# Antibody Fv mutations against a polymerase nucleotidyl transferase domain

The target is a polymerase nucleotidyl transferase domain-containing protein from the Terrabacteria group.

Target sequence: MIEEIRRFMRRVGVVHAIFFGSRQRGDNRPHSDLNLVLLDERFAGQKLGRLLPELQEAWKIDLHLELLPSSPEEFEEMQEWNTLAREAAESGLHIDIQEDTNEECDR

Starting Fv (H: heavy, L: light, each numbered sequentially; target residues carry no prefix): VH: QVQLVQSGAEVKKPGSSVKVSCKASGGSSSSYDFSWVRQAPGQGLEWMGGISLKDGRANYAQKFQGRVTITADESTSTAYMELSSLRSEDTAVYYCARDPVNSFYLTLLYWGRGTLVTVSS VL: DIQMTQSPSTLSASVGDRVTITCRASEGIRDGLAWYQQKPGKAPKLLIYKADELVSGVPSRFSGSRSGTEFTLTISSLQPDDFATYYCQQGLSPPSTFGGGTKVEIK

Structure prediction before any mutation:
């Protein structure tokens, strides 16, 4: 599962994610959602309706993905009132992948 | 099946306070959040605030900050909303509602029947 | 605060008509939009969450859609039981806010 999340992160160009909830803890039901926060500054203030279909299409596993694309600042603000966001921040598995350093444009 | 039982109707004078209770029964002992939503006669719905049973953290709409206190008793699965310094415009039906906390959005799946609070001189 | 502008405020229709109600958010709310039905003297009832997900037990003639910050509730063939007031609600950002409501009157 972690490796599939890393592949997903590479497809969408995000280097920071938080995997959390029952599936991350291992006490999930077989049909439970996979809960994932994607942290990237480019998600700040965006109209996510145009982004969510593209992000969902990059998810290749036959599990329902509950996805929160957020800037780090907006995610911190969400924790003030949203119980699920606090759970993710406090108890989630933080997944980081290495940035590309090759000759291509690095964004 | 989750049921929300609210305390009975109240008639209050301006300047006093009211405390409405909401007891959840049925269903599993998951971490549901409570919200309070009011509706003045002939008007729309207005979210007032909520509380997490998991960590006891309350949050309030800025309009009510300083006048509303939301608390919970986890052992009895009961939430309370107290509104102080009552005015005639606080006359409304006060609903408690529960969010199953299964997404990043506040989604009010279960609702109480409402508690009418009438503020009159 | 995120304003939810709901239209129309009142709508008269006949049984069998297709009814469309719109709600526009003043800023991005992702798919964090819910639709509620309220009949006189009753608590609101959740119909749709996450913009287009139908609650179990809600008739399939109800559907939701999203285009950017504009959200639509559609009743494909109005029934007598659908006489009610409908509210949209954004649940992404505090304070959670509702639209002004749409009263659907049966001719």

Every structure and every change in binding described here is a computed prediction, not a measurement.

## Step 1: H:Leu106Phe

Per the model, H:Leu106Phe probably lowers affinity relative to the starting design, our initial reference. The leucine, in CDR-H3, only grazes the target's Trp81. An aromatic ring might seem a natural partner for tryptophan, but the mutant cannot be placed on the target with confidence. The contacts don't explain the loss, and the leucine stays.

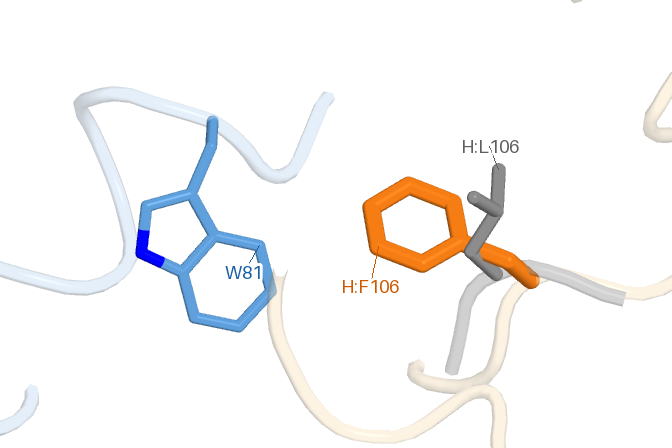
H:Leu106Phe beside Trp81, with the old side chain in gray, the new one in orange and target residues in blue. These views use one predicted model apiece and draw its polar contacts as dashes; only those that persist from model to model count as bonds in the text.

## Step 2: H:Asp33Trp and L:Gly91Glu

H:Asp33Trp with L:Gly91Glu is predicted to bind far more poorly than the reference. H:Asp33 in CDR-H1 hydrogen-bonds to Thr83, while L:Gly91 in CDR-L3 just brushes Trp81. One mutation swaps a small hydrogen-bond acceptor for a bulky ring, and the other puts a charge where there was no side chain. No reliable pose emerges, and either could be responsible.

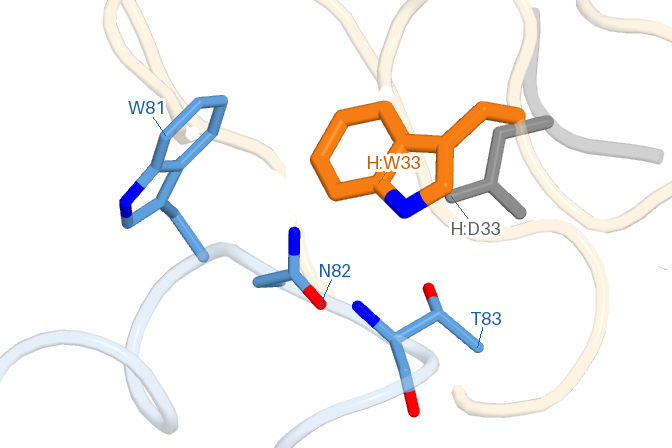
H:Asp33Trp near Trp81, Asn82 and Thr83, with the variant overlaid on the reference pose.

## Step 3: L:Arg30Trp

Here's my read on L:Arg30Trp: probably a gain in predicted affinity. The arginine in CDR-L1 rests against Leu48 alone. Tryptophan contacts Phe43, Gln46, Leu48, Gly49, Leu52 and Pro69, and hydrogen-bonds to the Pro69 backbone. This patch is largely nonpolar, so I infer that a broad ring with a single NH donor suits it better than a flexible, charged chain.

Other contacts shift too. L:Asp31 now leans on Leu52, the framework residue L:Arg66 hydrogen-bonds to the Gly49 backbone, and H:Arg57 forms a salt bridge with Glu80, while H:Lys54 loses its bridge to Glu87. This design becomes the reference.

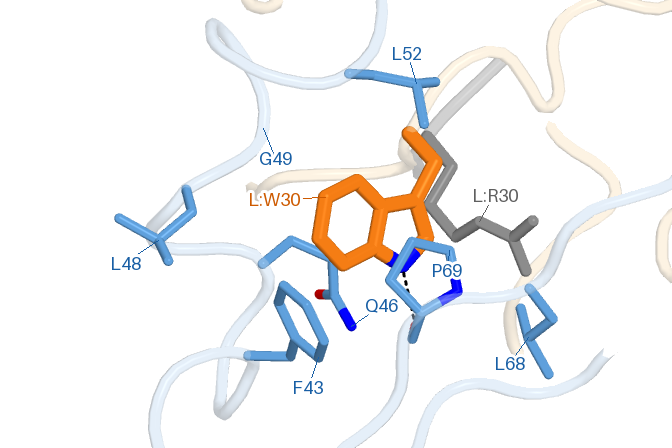
L:Arg30Trp among Phe43, Gln46, Leu48, Gly49, Leu52, Leu68 and Pro69.

## Step 4: H:Phe104Met

The model suggests H:Phe104Met sharply lowers affinity. This CDR-H3 phenylalanine nestles among Phe20, Val37, Glu66, Leu67, Leu68, Met78 and Leu84, and its backbone hydrogen-bonds to Asn82. With methionine, the binding mode becomes uncertain. Being hydrophobic is apparently not enough, and the pocket may need the flat, rigid shape of the ring. The phenylalanine is kept.

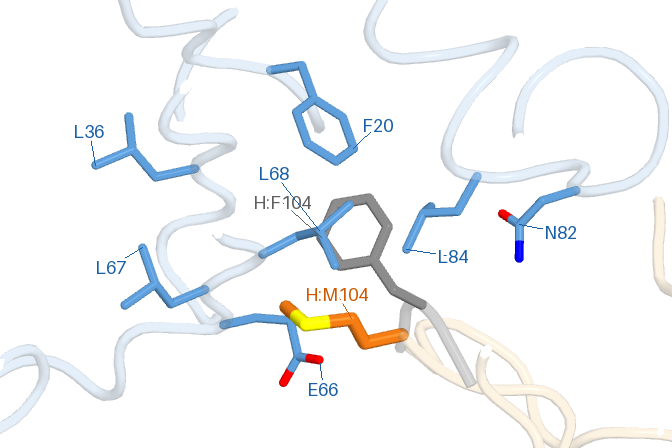
H:Phe104Met overlaid on the reference pose, with Phe20, Leu36, Glu66, Leu67, Leu68, Asn82 and Leu84.

## Step 5: H:Asp33Tyr and H:Lys54Gly

H:Asp33Tyr plus H:Lys54Gly likely makes a much poorer binder than the reference, going by the prediction. Tyrosine replaces the carboxylate that bonds to Thr83, and glycine removes a CDR-H2 side chain that now only skims Glu87. The complex is too uncertain to read new contacts from. I suspect the aspartate's hydrogen bond matters, but glycine could also loosen its loop.

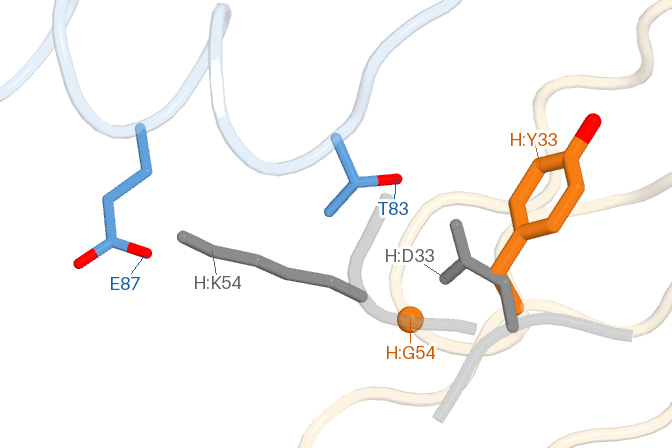
H:Asp33Tyr and H:Lys54Gly near Thr83 and Glu87, superimposed on the reference pose.

## Step 6: H:Asp33Pro and L:Trp30Ala

My read on H:Asp33Pro with L:Trp30Ala is a probable large loss in computed affinity. Proline cannot reproduce the aspartate's bond to Thr83, and alanine is too short to cover the patch around Leu48 and Pro69. The model finds no convincing pose. Two contact sites change at once, so their shares of the loss are unknown.

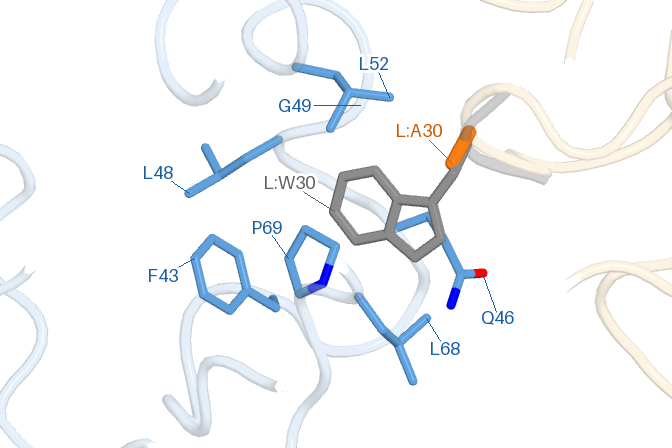
L:Trp30Ala laid onto the reference pose, with Phe43, Gln46, Leu48, Gly49, Leu52, Leu68 and Pro69.

## Step 7: H:Phe104Asn

Per the model, H:Phe104Asn probably cuts affinity severely. A small polar amide takes over from the ring that sits against Phe20, Val37, Leu68 and their neighbors, and the pose is no longer dependable. Asparagine would likely underfill this greasy pocket and shed water with little in return. Together with methionine, it points to a need for both shape and nonpolar surface.

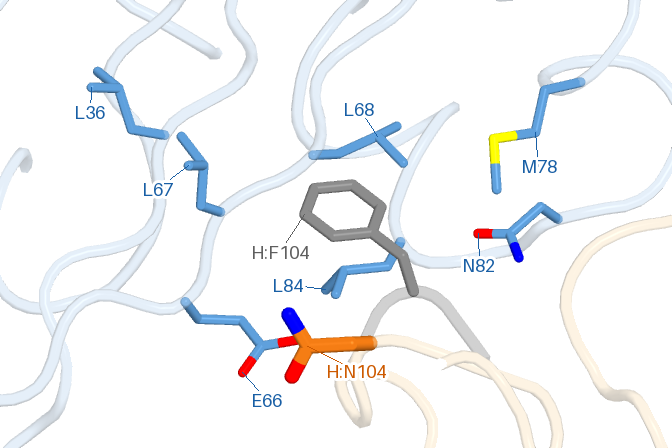
H:Phe104Asn overlaid on the reference pose, with Leu36, Glu66, Leu67, Leu68, Met78, Asn82 and Leu84.

## Step 8: H:Asp55Asn

H:Asp55Asn is expected to bind far worse than the reference. The aspartate in CDR-H2 forms a salt bridge with Arg86, and the mutant has no trustworthy placement. Asparagine is nearly the same size but neutral, so charge is the likely explanation. That charge may be especially useful because H:Arg57 also lies close to Arg86, and the aspartate could offset their repulsion.

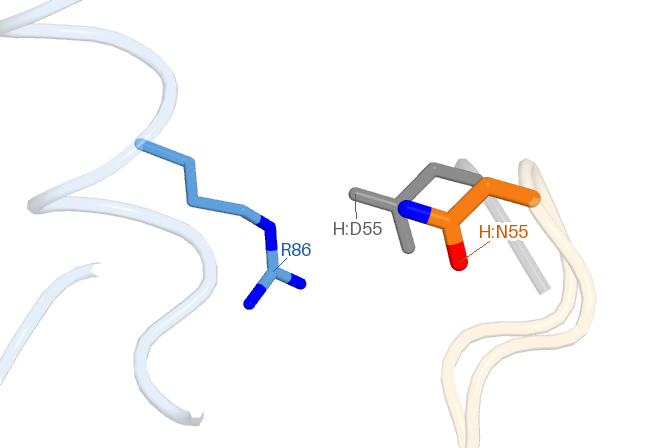
H:Asp55Asn beside Arg86, superimposed on the reference pose.

## Step 9: H:Asn102Tyr

I read H:Asn102Tyr as a probable loss in predicted affinity. This CDR-H3 asparagine makes only glancing contact with Glu66 and Leu84, and tyrosine does no more despite its size. Meanwhile, the neighboring H:Val101 loses its packing against Leu84. The ring may disturb the loop without adding useful contact, so the reference is unchanged.

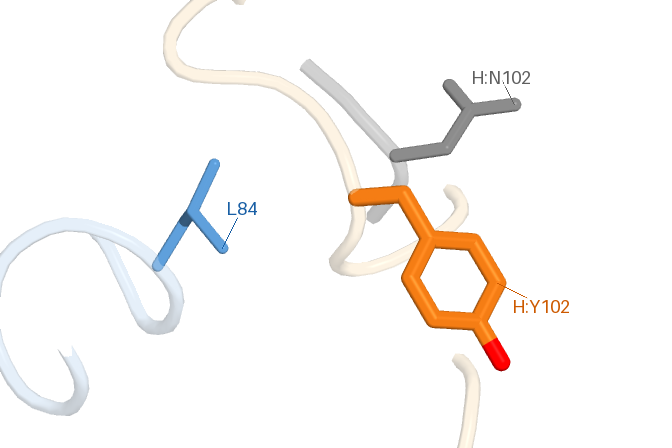
H:Asn102Tyr next to Leu84.

## Step 10: H:Arg57His

The prediction is that H:Arg57His greatly lowers affinity. The CDR-H2 arginine bridges to Glu80 and lies against Arg86, despite their like charges. With histidine, the model cannot settle on a pose. Histidine is shorter and mostly neutral, so it probably cannot supply the same reach or charge pairing.

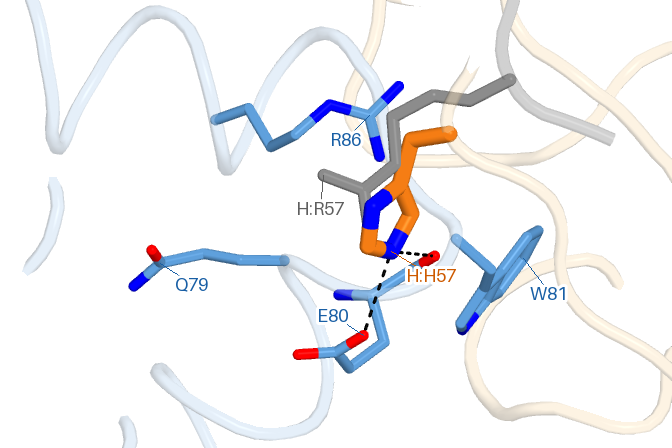
H:Arg57His near Gln79, Glu80, Trp81 and Arg86.

## Step 11: H:Ser103Pro and H:Phe104Tyr

H:Ser103Pro with H:Phe104Tyr is modelled as a much poorer binder than the reference. The serine lightly touches Glu66 and Leu84, right beside the ring that fills the pocket, and the double mutant lacks a credible pose. Proline could distort CDR-H3, or tyrosine's hydroxyl could sit badly in nonpolar surroundings. The pair doesn't tell us how tyrosine would fare alone.

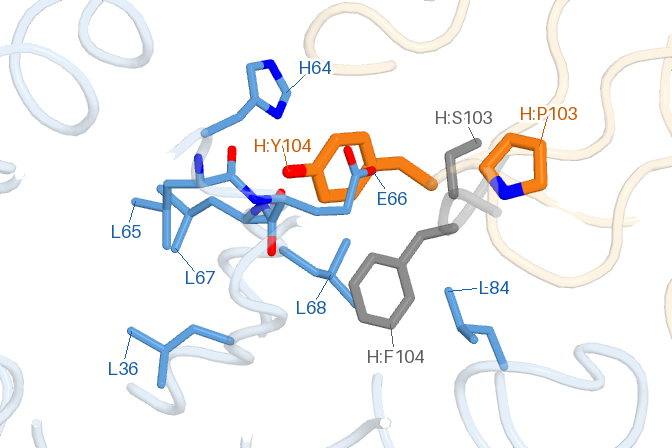
H:Phe104Tyr and H:Ser103Pro overlaid on the reference pose, with Leu36, His64, Leu65, Glu66, Leu67, Leu68 and Leu84.

## Step 12: H:Arg57Leu and L:Asp31Glu

My take on H:Arg57Leu plus L:Asp31Glu is a likely steep drop in predicted affinity. Leucine cannot form the salt bridge to Glu80, and glutamate lengthens a CDR-L1 side chain that rests on Leu52. The resulting complex is unreliable. Losing the arginine would fit the histidine result, though the glutamate may contribute as well.

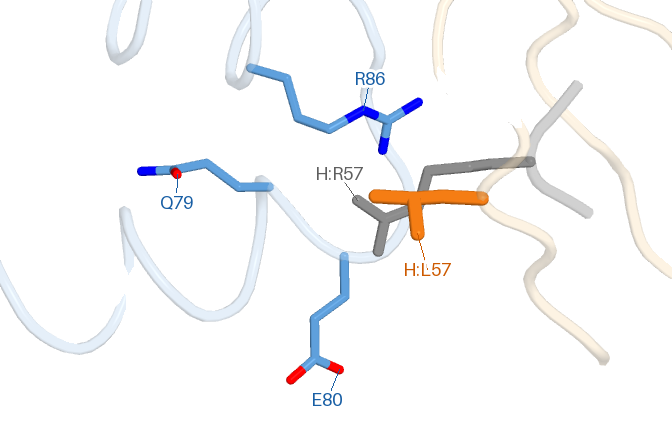
H:Arg57Leu near Gln79, Glu80 and Arg86.

## Step 13: L:Gly91Tyr and L:Leu92Ala

According to the model, L:Gly91Tyr with L:Leu92Ala probably reduces affinity by a wide margin. In the reference, the glycine is just within reach of Trp81 and the leucine lies against Gln46. The mutations add bulk at one CDR-L3 position and trim it from the next, leaving the pose in doubt. Crowding and lost packing are both plausible causes.

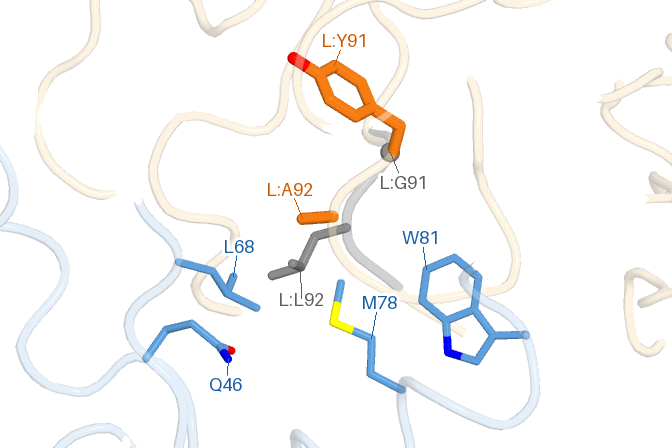
L:Leu92Ala and L:Gly91Tyr laid onto the reference pose, with Gln46, Leu68, Met78 and Trp81.

## Step 14: H:Ser52Asp and L:Leu92Tyr

H:Ser52Asp together with L:Leu92Tyr is predicted to be a far weaker binder than the reference. The CDR-H2 serine makes slight contact with Thr83 and Arg86, and the leucine meets Gln46. An aspartate near Arg86 sounds attractive, but it also adds negative charge close to H:Asp55, while tyrosine needs more room than leucine. Without a dependable structure, I can't say which matters.

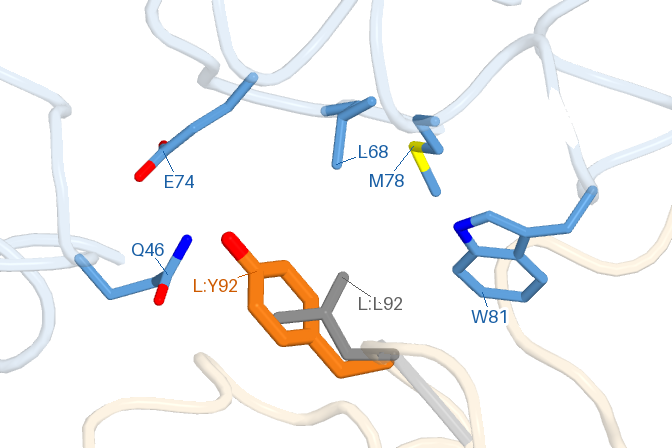
L:Leu92Tyr overlaid on the reference pose, with Gln46, Leu68, Glu74, Met78 and Trp81.

## Step 15: L:Gly91Asp

I'd call L:Gly91Asp a probable major loss in computed affinity. The glycine sits at the edge of Trp81, whereas the mutant binds in a different modelled pose, with the aspartate making no consistent target contact. Glutamate and tyrosine also appeared in poor designs, but here the position is tested alone. My inference is that it has little room for a side chain, or needs glycine's backbone flexibility.

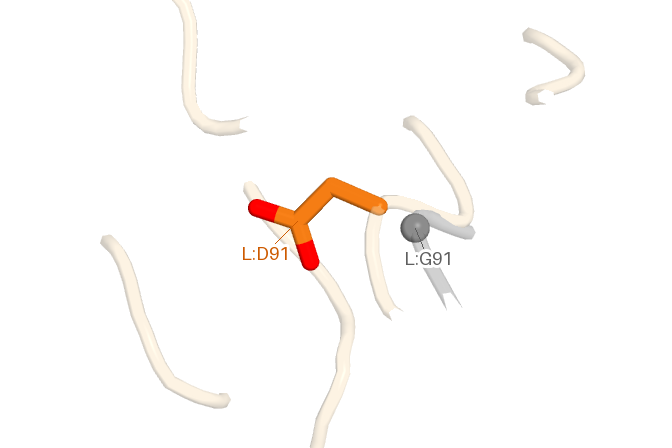
L:Gly91Asp with the old binder laid onto the new pose, where no target residue is close enough to draw.

## Step 16: H:Ser103Trp and L:Asp31Arg

Per the model, H:Ser103Trp with L:Asp31Arg probably weakens binding drastically. A large ring replaces the serine that skims Glu66 and Leu84, and a long positive side chain replaces the aspartate against Leu52. No pose is well supported. These positions adjoin H:Phe104 and L:Trp30, so either mutation might unsettle an aromatic anchor.

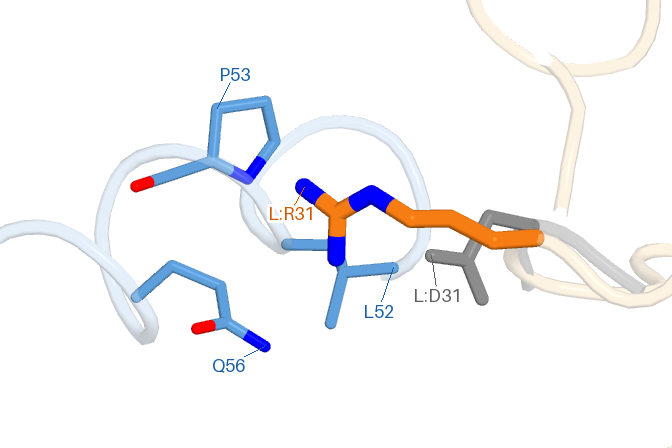
L:Asp31Arg superimposed on the reference pose, near Leu52, Pro53 and Gln56.

## Step 17: L:Glu53Leu and L:Ser93Lys

L:Glu53Leu plus L:Ser93Lys likely gives a better binder than the reference, by the model's estimate. In CDR-L2, the glutamate only grazes His64, and the leucine makes no persistent target contact. In CDR-L3, the serine brushes Trp81, whereas the lysine hydrogen-bonds to Gln46. Elsewhere, H:Lys54 regains its packing against Thr83 and its salt bridge with Glu87.

Lysine's long chain and donor tip look well suited to reaching the glutamine's amide. Still, neither mutation is tested alone, so neither can take the credit. Both carry forward into the new reference.

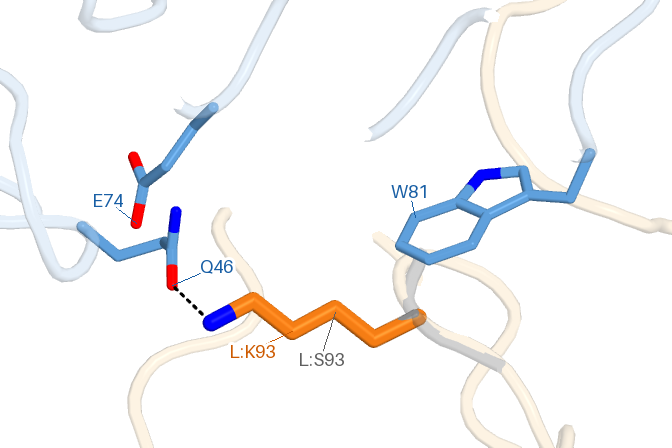
L:Ser93Lys with Gln46, Glu74 and Trp81.

## Step 18: H:Phe104Trp

Here's my read on H:Phe104Trp: probably a large loss in predicted affinity. Tryptophan stays in the pocket, keeping most of the phenylalanine's contacts and the backbone hydrogen bond to Asn82, and it adds Ala85. However, it loses contact with Leu67 and the backbone hydrogen bond to Glu66. The H:Arg57 bridge to Glu80 and the H:Val101 contact with Leu84 also disappear.

The larger ring seems to fit only by shifting its surroundings. With the methionine and asparagine results, this suggests a pocket closely matched to phenylalanine, which is retained.

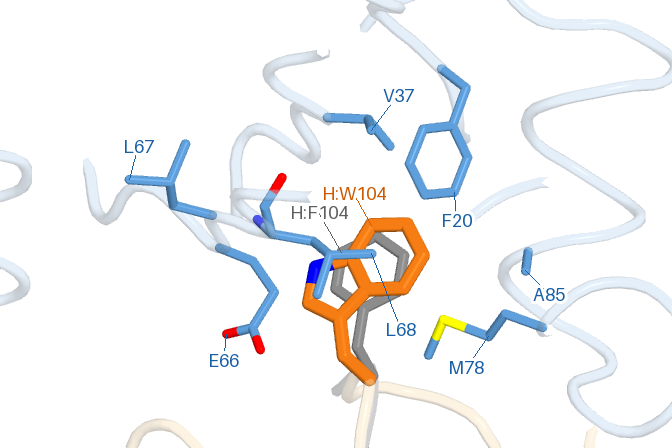
H:Phe104Trp among Phe20, Val37, Glu66, Leu67, Leu68, Met78 and Ala85.

## The resulting design

The best design is the one from step 17, carrying L:Arg30Trp, L:Glu53Leu and L:Ser93Lys. It is predicted to bind far better than the starting Fv, and its interface is modelled with confidence.

Final sequence: VH: QVQLVQSGAEVKKPGSSVKVSCKASGGSSSSYDFSWVRQAPGQGLEWMGGISLKDGRANYAQKFQGRVTITADESTSTAYMELSSLRSEDTAVYYCARDPVNSFYLTLLYWGRGTLVTVSS VL: DIQMTQSPSTLSASVGDRVTITCRASEGIWDGLAWYQQKPGKAPKLLIYKADLLVSGVPSRFSGSRSGTEFTLTISSLQPDDFATYYCQQGLKPPSTFGGGTKVEIK

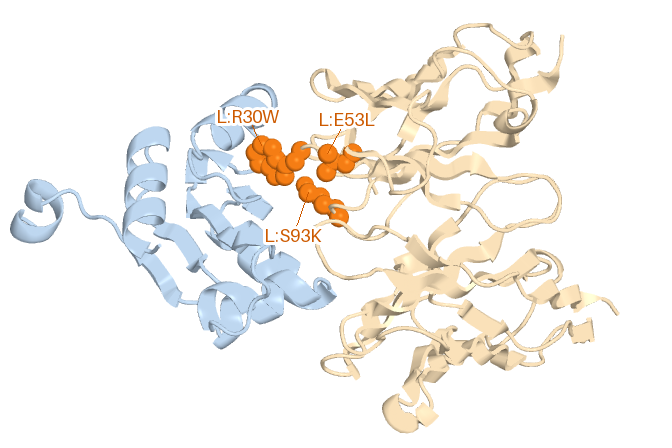
The whole final complex, with the target in pale blue, the binder in pale orange and side chains that differ from the start as orange spheres.

## What this target wants from a binder

The predictions favor two aromatic anchors. One is phenylalanine at H:104, in the pocket lined by Phe20, Val37, Leu68, Met78 and Leu84, with backbone hydrogen bonds to Glu66 and Asn82. The other is tryptophan at L:30, covering the patch around Phe43, Leu48 and Leu52 and bonding to the Pro69 backbone.

Around these, the models favor matched charges, especially H:Asp55 facing Arg86 and H:Arg57 reaching Glu80. The best design also pairs H:Lys54 with Glu87 and L:Lys50 with Glu66, and makes hydrogen bonds from H:Asp33 and H:Ser52 to Thr83 and from L:Lys93 to Gln46. These are worth keeping, though none is tested in isolation.

The predictions argue against resizing the H:104 ring, removing the charges at H:55 or H:57, and replacing the glycine at L:91. They also discourage adding aromatic bulk at H:102 or H:106, where a light touch on the target does not appear to mean there is useful space to fill.